This problem concerns a PqqD family protein from Ignavibacteria; the chain used may be one domain of it. The family is named for a small protein that helps make the cofactor PQQ.

Target sequence: MNRLNKLAVNSEGFIFDPTTGDSYTVNPTGLFIINSLREGKEIDQIAEELSKEFEETPEEISSDISDFITHLNTYNIY

The binder is an antibody Fv, a heavy-chain variable domain (HC) paired with a light-chain one (LC). Residues are numbered sequentially along each chain, not by an antibody numbering scheme.

Starting design, heavy then light chain: VH: EVQLVESGGGVVQPGRSLRLSCAASGFRFSYYDMHWVRQAPGRGLEWVAVIWSGGRGTHYVDSVKGRFTISRDNSKNTLYLQMNSLRAEDTAVYFCASSTKYGLPGFAYWGQGTLVTVSS VL: DIQMTQSPSSLSASVGDRVTITCRASQSIFKVLNWYQQKPGKAPNLLIFAASRLQSGVPSRFSGSGSGTEFTLTISSLQPEDFAAYYCLQDFSYPYTFGQGTRLEIK

Structure prediction before any mutation:
């Protein structure tokens, strides 16, 4: 969580980690998730908001967000 | 097991149309951005187009803008490329490729490709 | 558009050699660069993403480095199955662009 707030994130999905010098891109959904986490929203809240855009249940989306966070951990940014 | 299988390639005359399909299985298709990448015989790779997971965002390489349309049907786990006004330089093997989930770096999954030949 | 220039265009090497392939971007792409391997008649396979991160299942003899405009792919000890074409890709900005490729051949 603390490292997420240190990222440089733009509106087009570009992410720069000044601690490591690494950079990444995410699509609009990934950007929404990252920005929601930076705002302090819980996974269940994010999943409920995303369920309006996808055909999956909030429970399924919560699982996918957890997988996304695990992926961010491989970059050491969560 | 993730699989991407392209179809719809063939030999056509310049000015004609073809529609390519890419059938996806083994993953939650609706969560992935999908891309078309082509390779002319004996040549390098060229990125052609993307459609975002939500189905709204698309981008194209300049040489195909106005002629090619990328689309997807998430209920059928299928990606499409409508190719109109085909030219000889569009001759290539066309691959579909999947991003990682939520558009993280890399094309992790690729199909085997389908050949499009545009000749008189 | 961001142009990606690979060098060399082709390279002959022996099993066990250390091989280095470079890719130059026409403007900074930070670390938003992939490396792909393609064997004849096959689809490309992702080797490296984010300039230096190995894709799952890729042998540790492959490594990537660089940032900004200069990037390298290194194979520390060449194996028979590594003879293939190699491509860099920038996925920083649309349109995404590949380098022209490097053919790695048996000496």
């Amino acid at each position: 969580m603390n490292r997420l707030n240190k990222l440089a994130v733009n509106s087009e999905g570009f992410i720069f980690d000044p601690t490591t010098g690494d950079s990444y891109t995410v699509n609009p959904t990934g950007l929404f998730i990252i920005n929601s986490l930076r705002e302090g929203k819980e996974i269940d809240q994010i999943a409920e908001e995303l369920s309006k855009e996808f055909e999956e249940t909030p429970e399924e989306i919560s699982s996918d967000i957890s997988d996304f966070i695990t992926h961010l951990n491989t970059y050491n940014i969560y | 097991e993730v699989q991407l299988v392209e179809s719809g390639g063939g030999v056509v005359q310049p000015g004609r149309s073809l529609r390519l399909s890419c059938a996806a299985s083994g993953f939650r298709f609706s969560y992935y951005d999908m891309h078309w990448v082509r390779q002319a015989p004996g040549r390098g790779l060229e990125w052609v187009a993307v459609i975002w997971s939500g189905g709204r965002g698309t981008h194209y390489v300049d040489s195909v803008k106005g002629r090619f349309t990328i689309s997807r049907d998430n209920s059928k786990n299928t990606l499409y490329l409508q190719m109109n006004s085909l030219r000889a330089e569009d001759t290539a093997v066309y691959f579909c490729a999947s991003s990682t989930k939520y558009g993280l770096p890399g094309f992790a999954y690729w199909g085997q490709g389908t050949l499009v030949t545009v000749s008189s | 558009d961001i142009q990606m220039t690979q060098s060399p265009s082709s390279l002959s090497a022996s099993v066990g050699d250390r091989v280095t392939i470079t890719c130059r971007a026409s403007q900074s792409i930070f670390k938003v660069l992939n490396w792909y391997q393609q064997k004849p008649g096959k689809a490309p396979n992702l080797l490296i993403f984010a300039a230096s991160r190995l894709q799952s299942g890729v042998p540790s003899r492959f490594s990537g480095s660089g940032s900004g405009t200069e990037f390298t792919l290194t194979i520390s000890s060449l194996q028979p199955e590594d003879f293939a074409a190699y491509y860099c890709l920038q996925d920083f900005s649309y349109p995404y662009t590949f380098g022209q490729g490097t053919r790695l051949e048996i000496k």

Both the structures and the verdicts on binding are computed, not measured, so whether any of these designs truly binds is unknown.

In the starting model, HC lies over the target's helices and the loop before them. HC Arg28 forms a salt bridge with target Asp64, and HC Lys101 with Asp64 and Asp67. HC Asp33 hydrogen-bonds to Asn27, HC Trp52 rests on Pro28, and HC Leu104 lies against Phe68 and His71. LC covers the strands. LC Phe30 and Phe92 sit against target Phe14, LC Lys31 and Arg53 pair with Asp22, and LC Phe49 meets Tyr75 on the last helix. This design is the first baseline, and each trial is judged against the baseline of its moment.

Q: Will HC Tyr102Asp, a replacement in CDR-H3, let the binder engage the target more strongly?

A: No, it is predicted to bind less strongly, and the baseline stays. In the baseline, HC Tyr102 lies against target Thr29, Ile33, Asp64 and Phe68, while its backbone shares a hydrogen bond with the backbone of Asn27. The model finds no reliable placement for the variant, so there are no new contacts to compare. A likely reason is that a small, charged Asp suits neither the greasy Ile33 and Phe68 nor the like-charged Asp64.

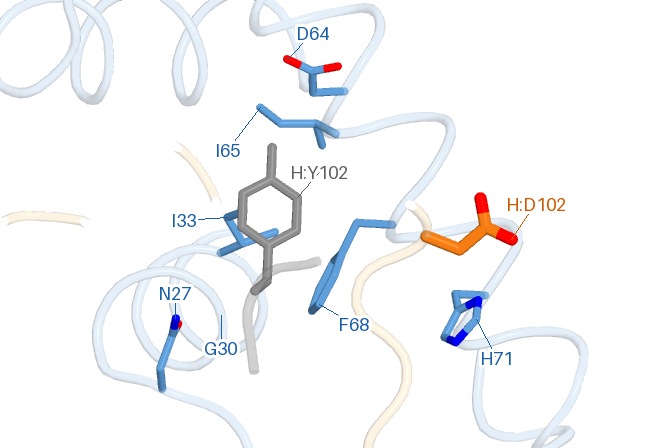
HC Tyr102Asp laid onto the earlier design's pose, with the old side chain gray, the new one orange and target residues including Asn27, Ile33, Asp64 and Phe68 in blue. Each close-up shows one of several predicted models, with close polar atoms joined by dashes; the description keeps to bonds found in a majority of the models.

Q: If we make HC Gly103Asp, the next residue along CDR-H3, do we lose affinity?

A: Yes, predicted affinity falls, and the baseline is kept. HC Gly103 has no side chain and only grazes target Thr25, Val26 and Asn27. With Asp there, the model again settles on no dependable pose. Perhaps the spot has little room for a larger, charged side chain, though without a pose this stays a guess.

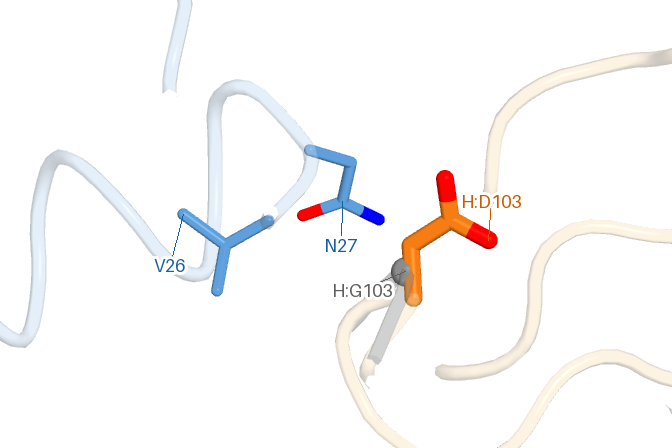
HC Gly103Asp beside target Val26 and Asn27.

Q: What is the binding outcome of LC Val32Leu, a replacement in CDR-L1?

A: No meaningful shift is predicted, so the baseline does not change. LC Val32 rests on target Ser23. The longer Leu keeps that contact and also reaches Phe14, Tyr24 and Thr25, while HC Arg28 gains a salt bridge with Glu60. More contacts do not bring a better prediction here, and the contacts themselves do not say why.

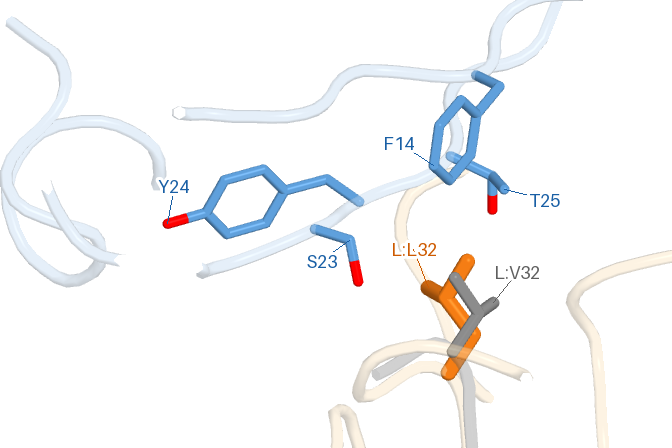
LC Val32Leu with target Phe14, Ser23, Tyr24 and Thr25.

Q: Rank HC Arg28Gln/Asp33His/Leu104Ile against the baseline: which binds the target more strongly?

A: The baseline is predicted to bind more strongly, and it stays. The three replacements fall in CDR-H1, CDR-H1 and CDR-H3. Before them, Arg28 forms a salt bridge with target Asp64, Asp33 hydrogen-bonds to Asn27, and Leu104 lies against Phe68 and His71. The variant has no trustworthy pose. Gln carries no charge to pair with Asp64, which may contribute, but the three changes come together and their shares cannot be separated.

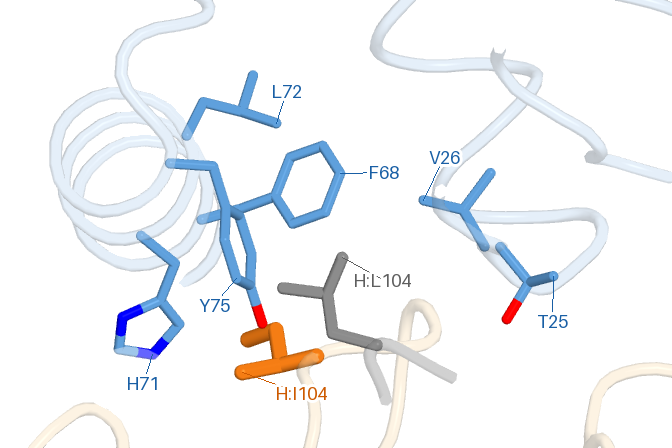
HC Leu104Ile near target Phe68, His71 and Leu72, among others.

Q: Weaker or stronger: the binder with HC Ser30Arg/Tyr102Phe and LC Ser52Tyr?

A: Stronger, by prediction, and this variant becomes the new baseline. In CDR-H1, HC Ser30 only brushes target Glu56, whereas Arg30 forms a salt bridge with it and hydrogen-bonds to the backbone of Phe54. In CDR-H3, Phe102 keeps the contacts with Thr29, Ile33, Asp64 and Phe68, though the backbone hydrogen bond to Asn27 is no longer seen. In CDR-L2, LC Ser52 has no steady contact, while Tyr52 hydrogen-bonds to Asp22. HC Ser53 also gains a hydrogen bond to Asn27. The new positive charge facing Glu56 plausibly helps, but the trial does not show which replacement matters most.

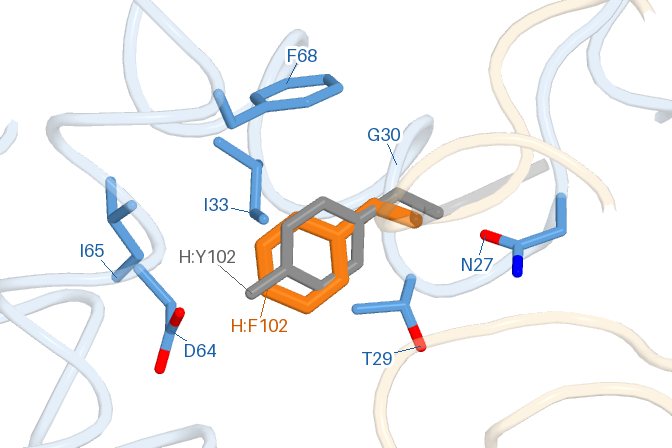
HC Tyr102Phe with target Asn27, Thr29, Ile33, Asp64 and Phe68 among the residues drawn.

Q: What consequence does HC Ser53Asp, in CDR-H2, have for the binding of the binder to the target?

A: Binding is predicted to become much stronger, and the variant is the new baseline. HC Ser53 hydrogen-bonds to target Asn27. Asp53 keeps that bond, adds one to Thr29 and touches Phe54. Elsewhere LC Phe30 reaches Phe16, while HC Tyr31 loses its hydrogen bond to Asp64. The extra polar contact with Thr29 is a reasonable explanation for the gain, if not a proven one.

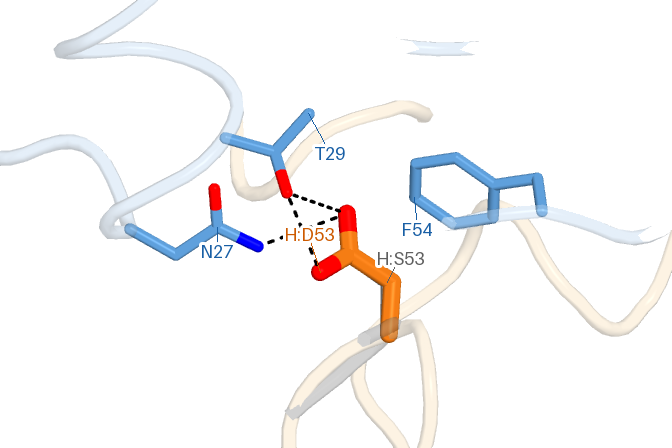
HC Ser53Asp with target Asn27, Thr29 and Phe54.

Q: Will LC Arg53Asn, in CDR-L2, let the binder engage the target more strongly?

A: No, it is predicted to bind far less strongly, and the baseline stays. LC Arg53 does many jobs at once: a salt bridge with target Asp22, hydrogen bonds to Tyr24 and to the backbone of Thr74 and Tyr75, and contact with the Tyr75 ring. Asn53 only skims Thr74. A few contacts appear on HC, including a hydrogen bond from Tyr31 to Asp64, but they do not make up for the loss. The likely reason is that Asn is shorter and uncharged, so it cannot pair with Asp22.

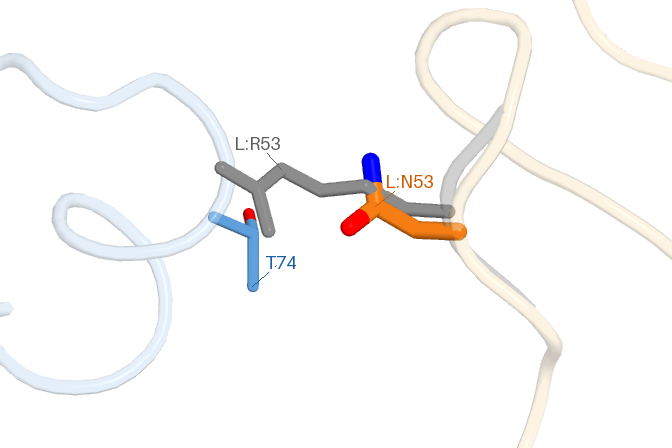
LC Arg53Asn near target Thr74, with the old binder laid onto the new pose.

Q: If we make LC Asp91His, in CDR-L3, do we lose affinity?

A: Yes, affinity is predicted to fall, and the baseline is kept. The backbone of LC Asp91 hydrogen-bonds to target Thr25, and His91 still has a hydrogen bond to Thr25. Farther away, HC Arg30 loses its salt bridge with Glu56, while HC Phe102 regains the backbone hydrogen bond with Asn27. The contacts at position 91 do not explain the drop.

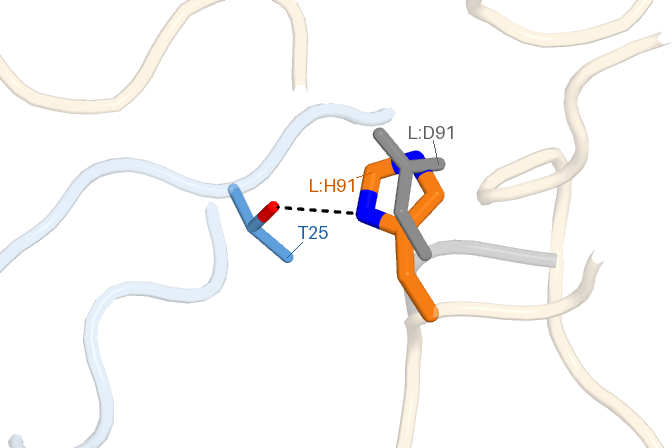
LC Asp91His beside target Thr25.

Q: What is the binding outcome of HC Tyr31Pro/Asp53Glu with LC Tyr52Ser?

A: A reduction is predicted, so the baseline stands. HC Tyr31 touches target Phe54, Ile61 and Asp64, but Pro31 keeps only Asp64. HC Glu53 holds the hydrogen bonds to Asn27 and Thr29 but trades Phe54 for Thr29 as its neighbor. LC Tyr52 hydrogen-bonds to Asp22, and Ser52 has no steady contact. LC Phe30 also loses Phe16. The smaller side chains at HC 31 and LC 52 probably give up useful surface, though the trial cannot divide the blame.

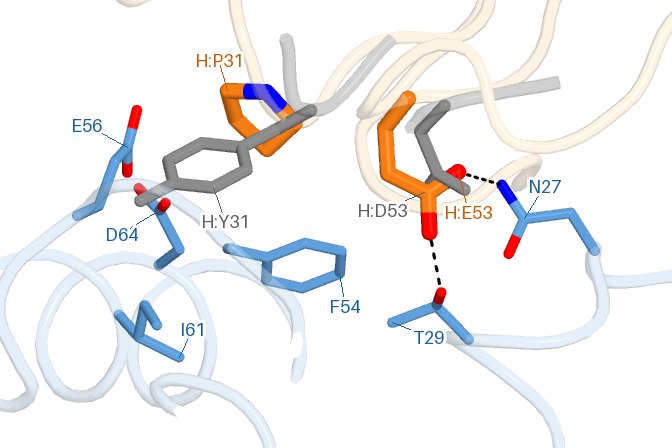
HC Tyr31Pro and Asp53Glu with target Asn27, Thr29, Phe54, Ile61 and Asp64 among the residues drawn.

Q: Rank HC Tyr31Leu, a single replacement in CDR-H1, against the baseline: which binds the target more strongly?

A: Neither; they are predicted to be equivalent, and the baseline remains. Tyr31 touches target Phe54, Ile61 and Asp64. Leu31 keeps Phe54 and Asp64 and gives up Ile61. It seems that an aromatic ring is not essential at this position.

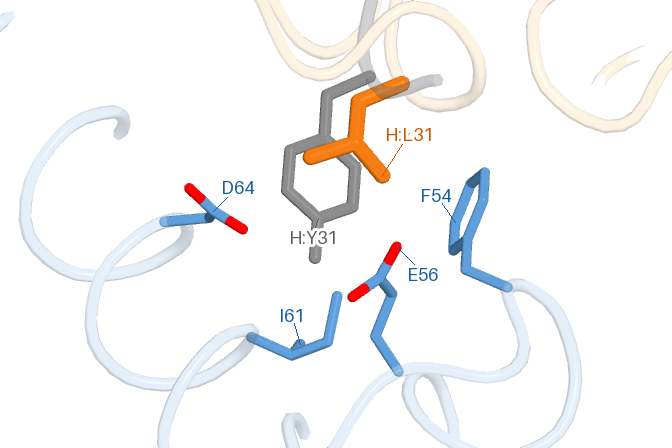
HC Tyr31Leu near target Phe54, Glu56, Ile61 and Asp64.

Q: Weaker or stronger: the binder with HC Tyr31Val?

A: Stronger, by prediction, and this variant becomes the new baseline. Val31 touches target Phe54 and Asp64, the same pair that Leu31 touches, so the contacts at this position do not explain why Val does better. Elsewhere, HC Phe102 regains its backbone hydrogen bond with Asn27 and HC Lys101 touches Asp67, while LC Lys31 loses a backbone hydrogen bond to Ser23. The same shifts also appear in the weaker variant with Pro31, so they do not settle the matter either.

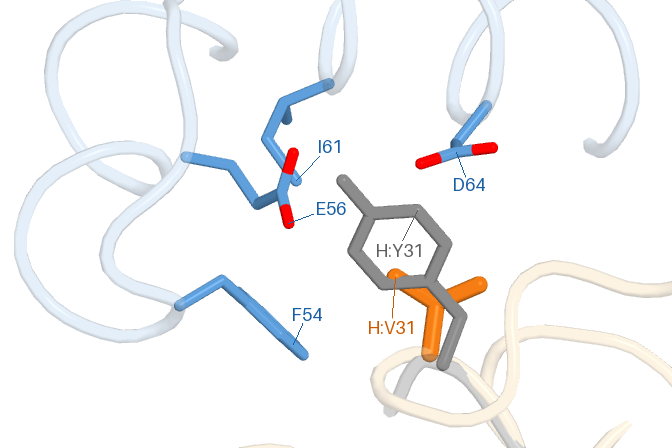
HC Tyr31Val near target Phe54, Glu56, Ile61 and Asp64.

Q: What consequence does LC Phe30Tyr, in CDR-L1, have for the binding of the binder to the target?

A: None is predicted, and the baseline does not change. Phe30 and Tyr30 both lie against target Phe14 and Phe16. Each offers an aromatic ring to two aromatic neighbors, which probably explains the tie.

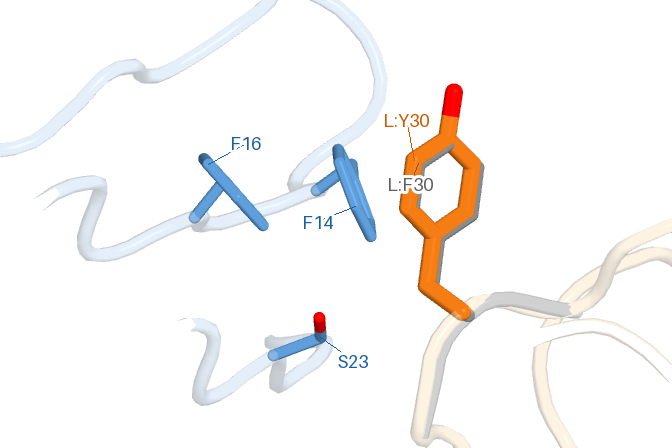
LC Phe30Tyr with target Phe14, Phe16 and Ser23.

Q: Will HC Trp52Tyr, in CDR-H2, let the binder engage the target more strongly?

A: No, it is predicted to bind about as strongly, so the baseline stays. Trp52 and Tyr52 both rest on target Asn27 and Pro28, and LC Arg53 regains a hydrogen bond to the backbone of Thr74. Either aromatic side chain seems able to cover Pro28.

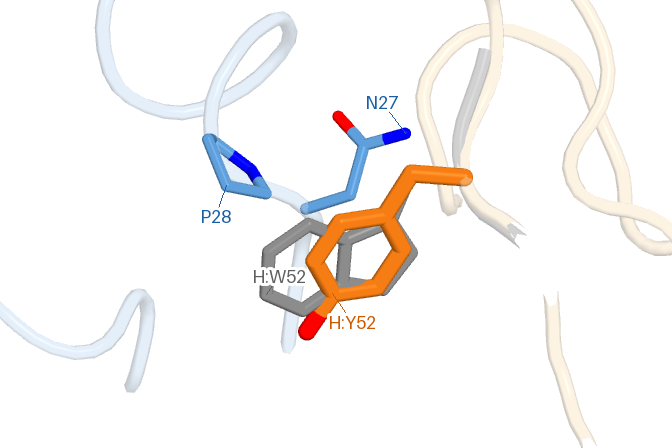
HC Trp52Tyr with target Asn27 and Pro28.

Q: If we make LC Asp91His again, now on the baseline with HC Val31, do we lose affinity?

A: Yes, affinity is again predicted to fall, and the baseline is kept. The backbone hydrogen bond from LC Asp91 to target Thr25 disappears, leaving His91 just grazing that residue. HC Thr100 also loses its contact with His71. The lost hydrogen bond may matter here, but the earlier His91 variant kept one to Thr25 and still fell short, so the cause remains open.

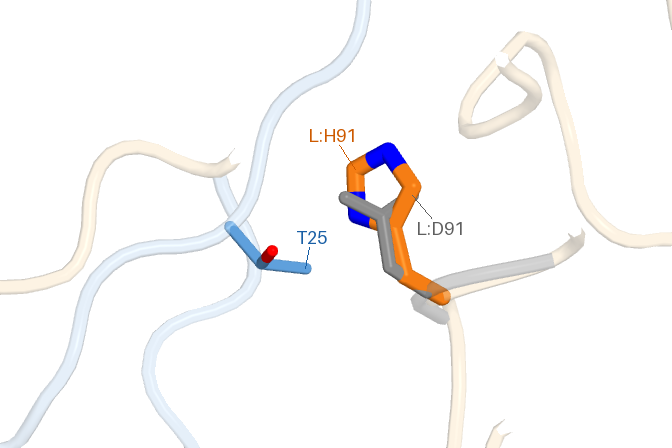
LC Asp91His beside target Thr25, on the later baseline.

Q: What is the binding outcome of LC Tyr52Asn, in CDR-L2?

A: A reduction is predicted, and the baseline holds. LC Tyr52 hydrogen-bonds to target Asp22 and lies against it, whereas Asn52 hardly meets it. LC Phe30 also loses Phe16, although LC Lys31 and Arg53 each regain a backbone-related hydrogen bond. Asn is polar too, so its smaller size is the likelier handicap.

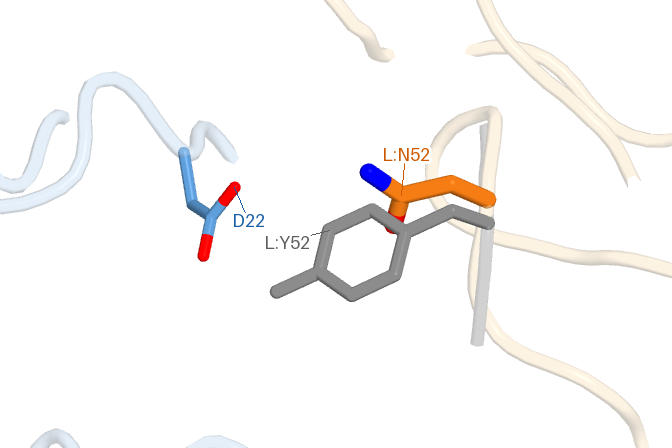
LC Tyr52Asn beside target Asp22.

The overall best is therefore the variant that brought in HC Tyr31Val. It carries HC Ser30Arg, Tyr31Val, Ser53Asp and Tyr102Phe with LC Ser52Tyr, and it is predicted to bind far more strongly than the starting design.

Final design, heavy then light chain: VH: EVQLVESGGGVVQPGRSLRLSCAASGFRFRVYDMHWVRQAPGRGLEWVAVIWDGGRGTHYVDSVKGRFTISRDNSKNTLYLQMNSLRAEDTAVYFCASSTKFGLPGFAYWGQGTLVTVSS VL: DIQMTQSPSSLSASVGDRVTITCRASQSIFKVLNWYQQKPGKAPNLLIFAAYRLQSGVPSRFSGSGSGTEFTLTISSLQPEDFAAYYCLQDFSYPYTFGQGTRLEIK

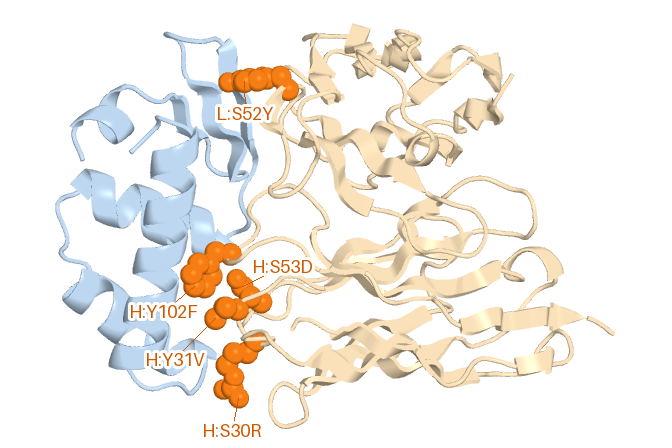
The whole final complex, with the target pale blue, the binder pale orange and the side chains that differ from the start shown as orange spheres.

What does this target want from a binder? The predictions favor positive charge against its acidic patches. HC Arg28, Arg30 and Lys101 face Glu56, Asp64 and Asp67, while LC Lys31 and Arg53 face Asp22. LC Arg53 has the clearest support, since Asn there costs a great deal. The evidence for HC Arg28 and Arg30 comes only from combined replacements.

Around Asn27 and Thr29, the predictions favor a short acid at HC 53, where Asp far outdoes Ser; Glu is tried only in company. HC 102 calls for an aromatic side chain against Ile33 and Phe68. Asp fails there, and Phe is accepted as part of a winning set. HC 31 does best with Val, while Tyr and Leu tie behind it.

On the strands, an aromatic residue at LC 30 suits Phe14 and Phe16, with Phe and Tyr equivalent, and Tyr at LC 52 is favored over Asn beside Asp22. Trp and Tyr serve equally at HC 52, as Val and Leu do at LC 32.

What to avoid is acid at HC 102 or 103, His in place of LC Asp91, and the loss of LC Arg53. More contacts alone are no guarantee of a better prediction.